# Designing a minibinder against Immunity protein 8

The target is Immunity protein 8 of a polymorphic toxin system from Actinomycetes.

Target sequence, possibly a single domain: MPVGVSGYGPAMPKLVVEIHVPLVPAPDVADGEYEYPWILDLDDYVMDLDEETDGAECLDDSEDYDGSYVFFITGSSEEKLLAIASKIAARSGVPAGAFAMVTDDEAEGFGMGRRVELPAR

Starting binder sequence: MEAARAELARLKAEFDAWLDRELARLRAAGESPEAVERFRKRQRRGFHRFRRDFQVALIHLRQR

The two are predicted to dock like this:
């Protein structure tokens, strides 16, 4: 068997960016219609990230947390992931107040890590 | 809401286990790596949409 496989791989956690978007109902929603259409729009956007060559992708863990709906992206550098988060925060129909948490795949829960206001510069 | 969140986590675990088995079956059957990855992405997209729709429904009910 090849000796070269005896080395240990990196021990570093995989970078994850949480994108927290305040659960603010969209204006002008008709009675009986869903009040957060921007969740659907953003989910479509993040789900298609893996169609690009930069390796970014969404995780299947999105859900509401502490007054926000949270999306998770990974697979790229912090700079690129924060650029994506900034695009999300700037999309038409997205409520104000979105922020990112820079964390990793070993975090024990939501909202851990370093907070970054969006859009990031 | 906690019970619904736990149910989604359980369903995700079952989906992941099922998908791992299906991917192994396709590889053993001699499917190309490209075909296996296409199948994985398609199944993941389907589960992701299901999970999103479930979350959207739960958020809507909670408003009441």
């Amino acid at each position: 068997m090849p000796v070269g496989v005896s080395g240990y791989g990196p021990a570093m956690p995989k970078l994850v960016v949480e994108i927290h978007v305040p659960l603010v109902p969209a204006p002008d929603v008709a009675d009986g219609e869903y009040e957060y259409p921007w969740i659907l729009d953003l989910d479509d956007y993040v789900m298609d990230l893996d169609e690009e060559t930069d390796g970014a992708e969404c995780l299947d863990d999105s859900e509401d947390y502490d007054g926000s709906y949270v999306f998770f992206i990974t697979g790229s550098s912090e700079e690129k992931l924060l650029a994506i988060a900034s695009k999300i925060a700037a999309r038409s129909g997205v409520p104000a107040g979105a922020f990112a948490m820079v964390t990793d795949d070993e975090a024990e829960g939501f909202g851990m890590g370093r907070r970054v206001e969006l859009p990031a510069r | 809401m906690e019970a619904a969140r736990a149910e989604l986590a359980r369903l995700k675990a079952e989906f992941d286990a099922w998908l791992d088995r299906e991917l192994a079956r396709l590889r053993a059957a001699g499917e190309s790596p490209e075909a296996v990855e296409r199948f994985r992405k398609r199944q993941r997209r389907g589960f992701h949409r299901f999970r999103r729709d479930f979350q959207v429904a739960l958020i809507h009910l909670r408003q009441r």

All structures and binding effects described here are computed predictions, and none has been measured in an experiment.

1. Q: What do Val56Ala, in the binder's second helix, and Gln63Arg, in its C-terminal tail, do to the starting design?
A: Predicted affinity falls. The replacements trim a hydrophobic side chain and add a positive charge, but neither design is placed reliably on the target, so contacts cannot explain the result. The starting design remains the current lead.

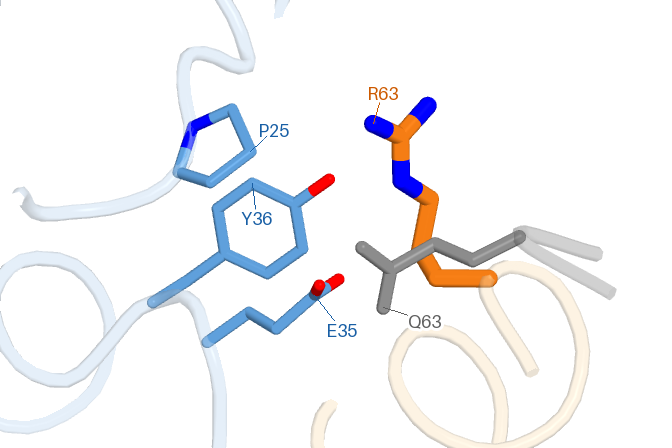
Gln63Arg is shown with the old side chain in gray, the new one in orange, and target Pro25, Glu35 and Tyr36 in blue. In every panel, a dashed line is a polar contact in that particular model; the text goes by what most predictions agree on, which may be fewer bonds.

2. Q: What if Val56Ala comes with Arg51His in the same helix and Leu61Ile in the tail?
A: This mutant also lowers predicted affinity and is set aside. Histidine is shorter than arginine and mostly uncharged, while isoleucine branches closer to the backbone than leucine. What either touches is uncertain.

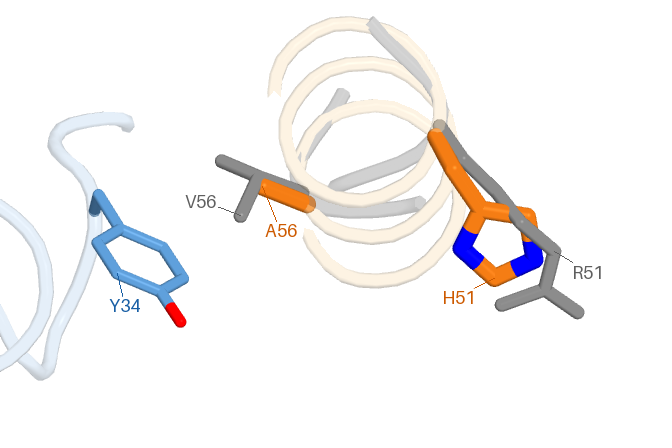
Arg51His and Val56Ala appear with target Tyr34, the old binder overlaid on the new pose.

3. Q: How do Val56Ala and Leu61Ile fare with binder Arg51 left in place?
A: Predicted affinity again drops below that of the current lead. A loss therefore occurs even without the histidine, though there is still no dependable binding geometry to interpret.

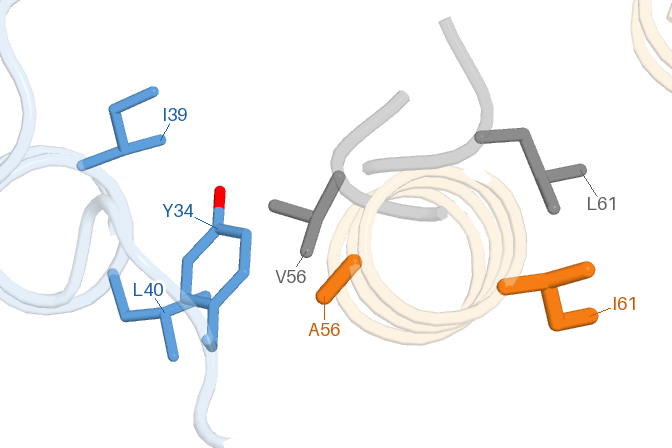
Val56Ala and Leu61Ile are shown with target Tyr34, Ile39 and Leu40.

4. Q: What does Val56Ala do alone?
A: It lowers predicted affinity. Alanine generally suits a helix better than valine does, but that brings no benefit in this background, where the binder's placement stays unresolved. The starting design is kept.

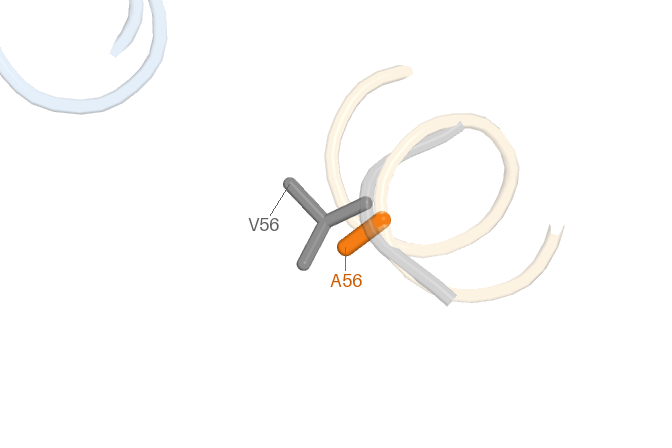
Val56Ala is shown with the old binder overlaid on the new pose and no target residue near enough to draw.

5. Q: What follows from Arg5Lys in the binder's first helix, plus His48Asn and Arg51Val in its second?
A: Predicted affinity falls, and none is carried forward. The mutant gives up a ring and a positive charge, but without a trustworthy model of the complex, the cause remains open.

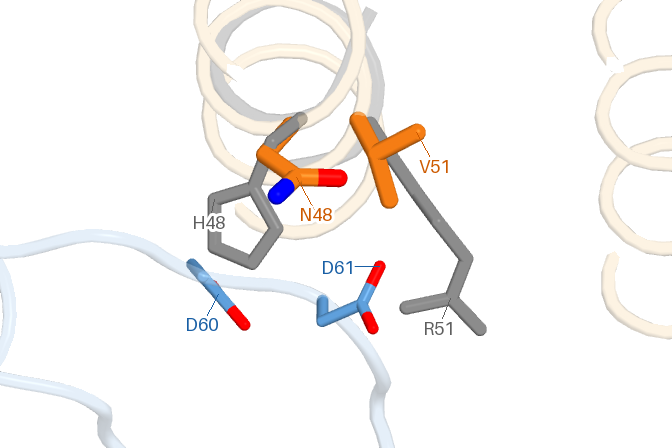
His48Asn and Arg51Val appear with target Asp60 and Asp61, the old binder overlaid on the new pose.

6. Q: What happens with Gly46Pro and Ala57Lys in the second helix and Leu61Ile in the tail?
A: Predicted affinity rises, and this mutant becomes the current lead. The binder now takes a well-defined position, yet none of the new residues touches the target consistently. Proline may alter the helix's shape, and lysine may suit the acidic target from a distance. Both ideas are inferences, and no single replacement can take the credit.

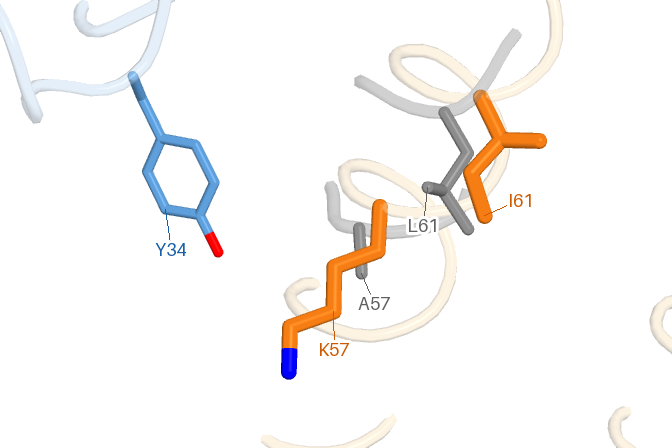
Ala57Lys and Leu61Ile are shown with target Tyr34.

7. Q: How does the current lead respond to Lys41Arg, Arg51Lys and Arg52Thr, all in the second helix?
A: Its predicted affinity falls, so the replacements are dropped. Binder Arg41 keeps the salt bridge to target Asp50 and adds hydrogen bonds to the target backbone at Gly55 and Ala56. Binder Lys51 still bonds to the backbone of target Asp60 and Ser62 but loses the bridge to Glu63. Binder Thr52 trades a salt bridge with target Asp43 for a hydrogen bond and no longer reaches Leu40. The lost charge pairs plausibly outweigh the additions.

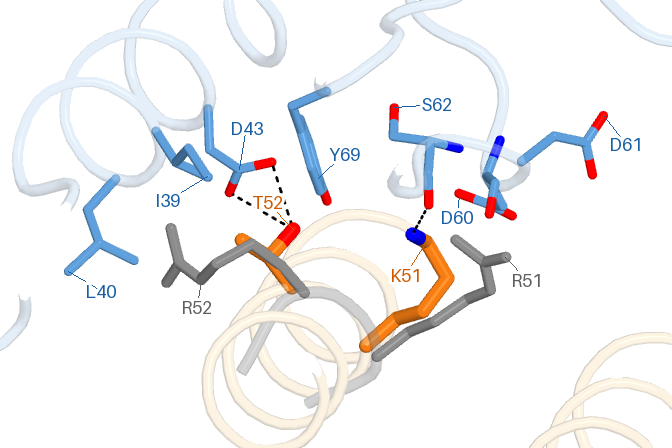
Arg51Lys and Arg52Thr appear among target residues including Leu40, Asp43, Asp60 and Ser62.

8. Q: What about Arg49Lys, Arg52Asn and Ile59Thr along that helix?
A: Predicted affinity falls sharply, and the mutant can no longer be placed reliably. In the current lead, which is retained, binder Arg49 pairs with target Asp44 and binder Arg52 with target Asp43. Binder Ile59 rests against target Tyr36, Asp64 and Tyr69. Changing both arginines while making a hydrophobic contact polar may weaken two anchoring regions at once.

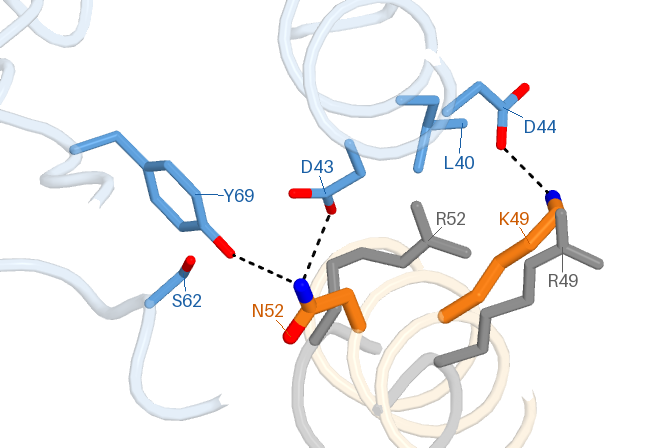
Arg52Asn and Arg49Lys appear with target residues including Leu40, Asp43 and Asp44.

9. Q: What do Arg51His, Val56Ala and Leu58His do together in the second helix?
A: They raise predicted affinity, and all three enter the current lead. Binder Arg51 had bonded to the backbone of target Asp60 and Ser62 and paired with Glu63, whereas His51 simply lies against target Asp61. Binder Ala56 keeps valine's contact with target Tyr34, and binder position 58 has no lasting contact either way. The whole binder shifts, forming salt bridges from its Lys12 and Arg44 to target Asp60 and Asp61, and losing those from its Arg5 and Arg40 to target Glu63 and Glu57. The gain may reflect this new seating.

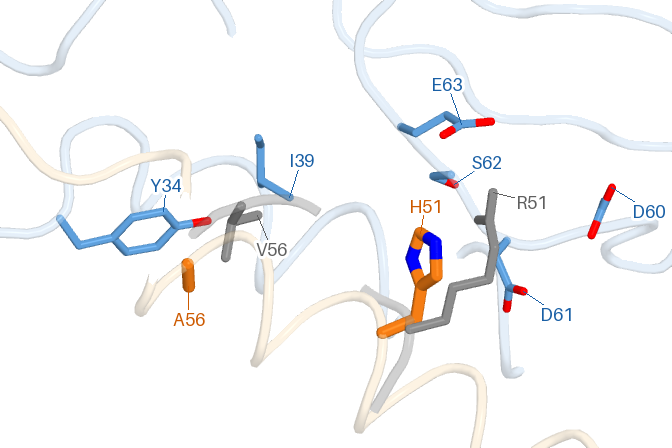
Arg51His and Val56Ala appear with target residues including Tyr34, Asp61 and Glu63.

10. Q: What if His51Arg alone restores the binder's original residue?
A: Predicted affinity falls steeply. Histidine's contact with target Asp61 gives way to a complex with no dependable geometry, so binder His51 stays. Arginine was compatible with a defined pose in mutant 6, which suggests that the preference for histidine depends on binder Ala56, His58 or both. Even beside acidic residues, more positive charge need not help.

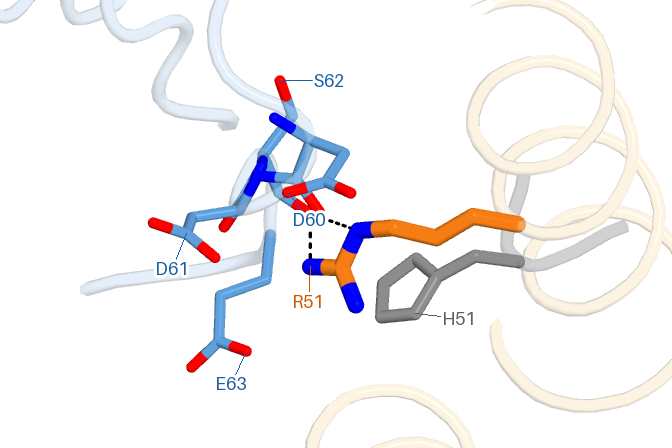
His51Arg is shown with target Asp60, Asp61, Ser62 and Glu63.

11. Q: How do His60Phe, Arg62Thr and Gln63Gly in the tail affect the design?
A: Predicted affinity declines, and the existing tail is kept. Like histidine, binder Phe60 nestles against target Tyr34, Tyr36, Asp64 and Tyr69, but the hydrogen bonds to Asp64 and the Glu35 backbone disappear. Binder Thr62 loses arginine's salt bridge to target Asp31 and its backbone bond to Glu33. Binder Gln63 had only grazed target Asp31, and glycine makes no regular contact. The tail seems to need polar bonds as well as packing.

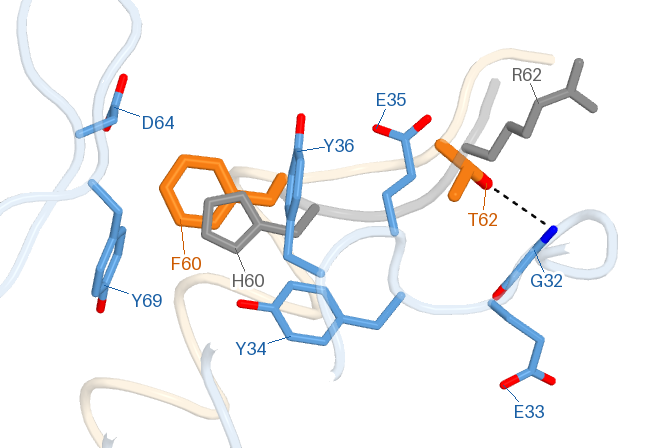
Arg62Thr and His60Phe appear with target residues including Glu33, Tyr34, Glu35, Tyr36 and Asp64.

12. Q: What is the effect of Arg38Ala in the second helix?
A: Predicted affinity rises, making this mutant the current lead. Neither side chain engages the target steadily, so contacts do not explain the gain. An indirect effect on the binder's own helix is possible.

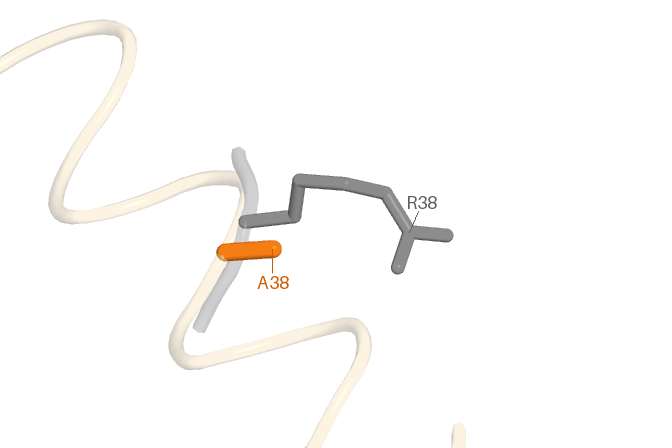
Arg38Ala is shown with no target residue near enough to draw.

13. Q: What comes of pairing Ala56Val in the second helix with Ile61Pro in the tail?
A: A large fall in predicted affinity follows, and neither is kept. Binder Val56 still meets target Tyr34. Binder Ile61 had lain against target Gly32 and Glu33, whereas proline only brushes Glu35 and Tyr36. Next door, binder His60 gains a hydrogen bond to target Tyr34 but loses its backbone bond to Glu35 and its packing against Asp64. Proline's rigid ring may distort the tail, although valine could share the blame.

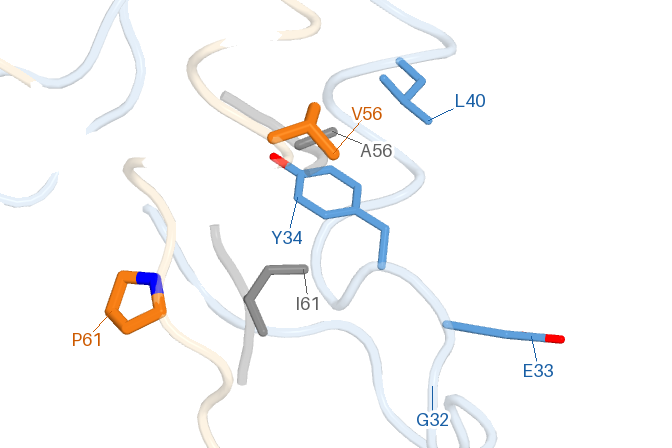
Ile61Pro and Ala56Val are shown with target Gly32, Glu33, Tyr34 and Leu40.

14. Q: How does Ala56Phe perform by itself?
A: Predicted affinity drops far below that of the current lead, which keeps alanine. The ring touches target Leu40 as well as Tyr34. However, binder His60 loses its backbone bond to target Glu35, and binder Arg62 loses its contact with target Ala30 and its bridge to Asp31. Bulk here appears to add local packing at the tail's expense.

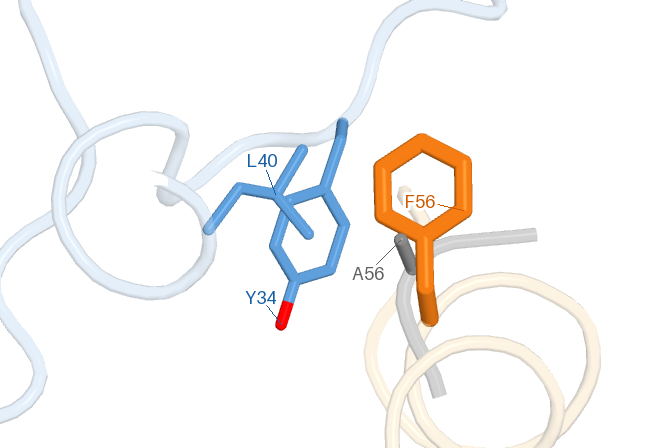
Ala56Phe is shown with target Tyr34 and Leu40.

15. Q: What does Ala9Asp do in the first helix?
A: Predicted affinity is essentially unchanged, and the current lead stands. Alanine had no persistent contact, while aspartate puts a negative charge near target Glu63. Binder Arg5 gains a salt bridge to that same glutamate, perhaps offsetting the repulsion.

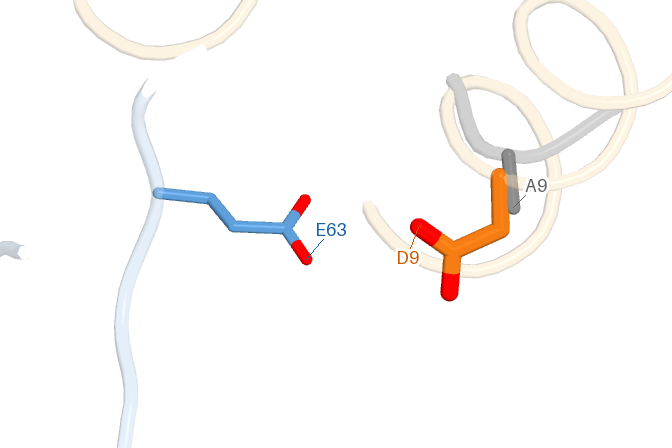
Ala9Asp is shown with target Glu63.

16. Q: What results from Met1Pro at the binder's N-terminus and Gln43His in the second helix?
A: Predicted affinity rises, and both are adopted. Neither position holds a target contact before or after. Elsewhere, binder Arg45 settles against target Met47, and binder His51 gains contact with target Glu63 as binder Gln55 loses it. The benefit is presumably indirect and cannot be assigned to either replacement.

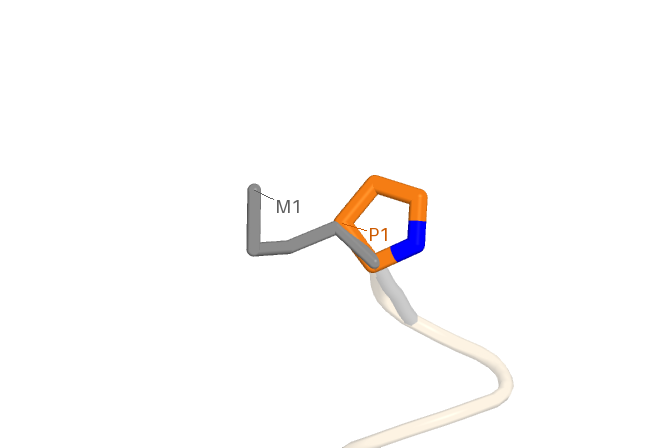
Met1Pro is shown with no target residue near enough to draw.

Mutant 16 is the best design overall, with a confidently modelled interface and predicted affinity far above the start. It carries Met1Pro, Arg38Ala, Gln43His, Gly46Pro, Arg51His, Val56Ala, Ala57Lys, Leu58His and Leu61Ile.

Final binder sequence: PEAARAELARLKAEFDAWLDRELARLRAAGESPEAVEAFRKRHRRPFHRFHRDFQAKHIHIRQR

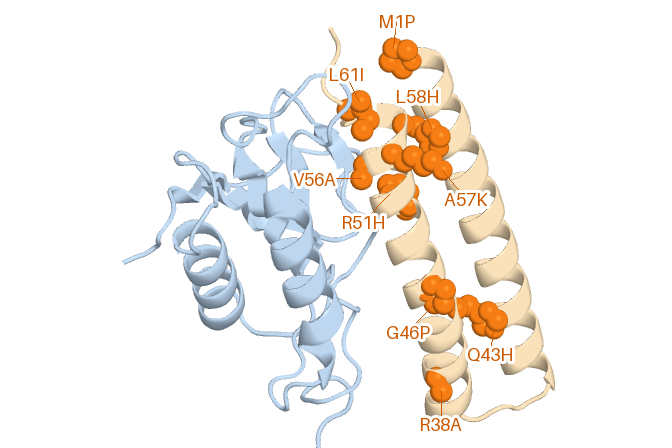
The final complex shows the target in pale blue and the binder in pale orange, with side chains that differ from the start as orange spheres.

Against this acidic target, the predictions favor a helical face of long, positive side chains. Binder Lys41, Arg45, Arg49 and Arg52 meet the target helix bearing Asp43, Asp44, Asp48 and Asp50. Binder Arg5, Lys12, Arg40 and Arg44 pair with acidic target residues from Glu57 to Asp64, while binder His48 and Gln55 add hydrogen bonds.

They also favor a tail that follows the target loop from Val29 to Tyr36. Binder His60 offers a ring that both packs among target tyrosines and forms a hydrogen bond, binder Ile61 adds packing, and binder Arg62 bonds to the loop's backbone. In this arrangement, histidine is preferred at binder position 51 and a small alanine at 56, although the mutant carrying both did not improve the starting design.

The changes to avoid most clearly in this background are arginine at 51 and phenylalanine at 56. Combined replacements also argue against shortening binder Arg52 or Arg62, making Ile59 polar, removing the polarity of His60, or placing proline at 61. Several predicted gains come from positions with no steady target contact, so residues outside the interface deserve attention too.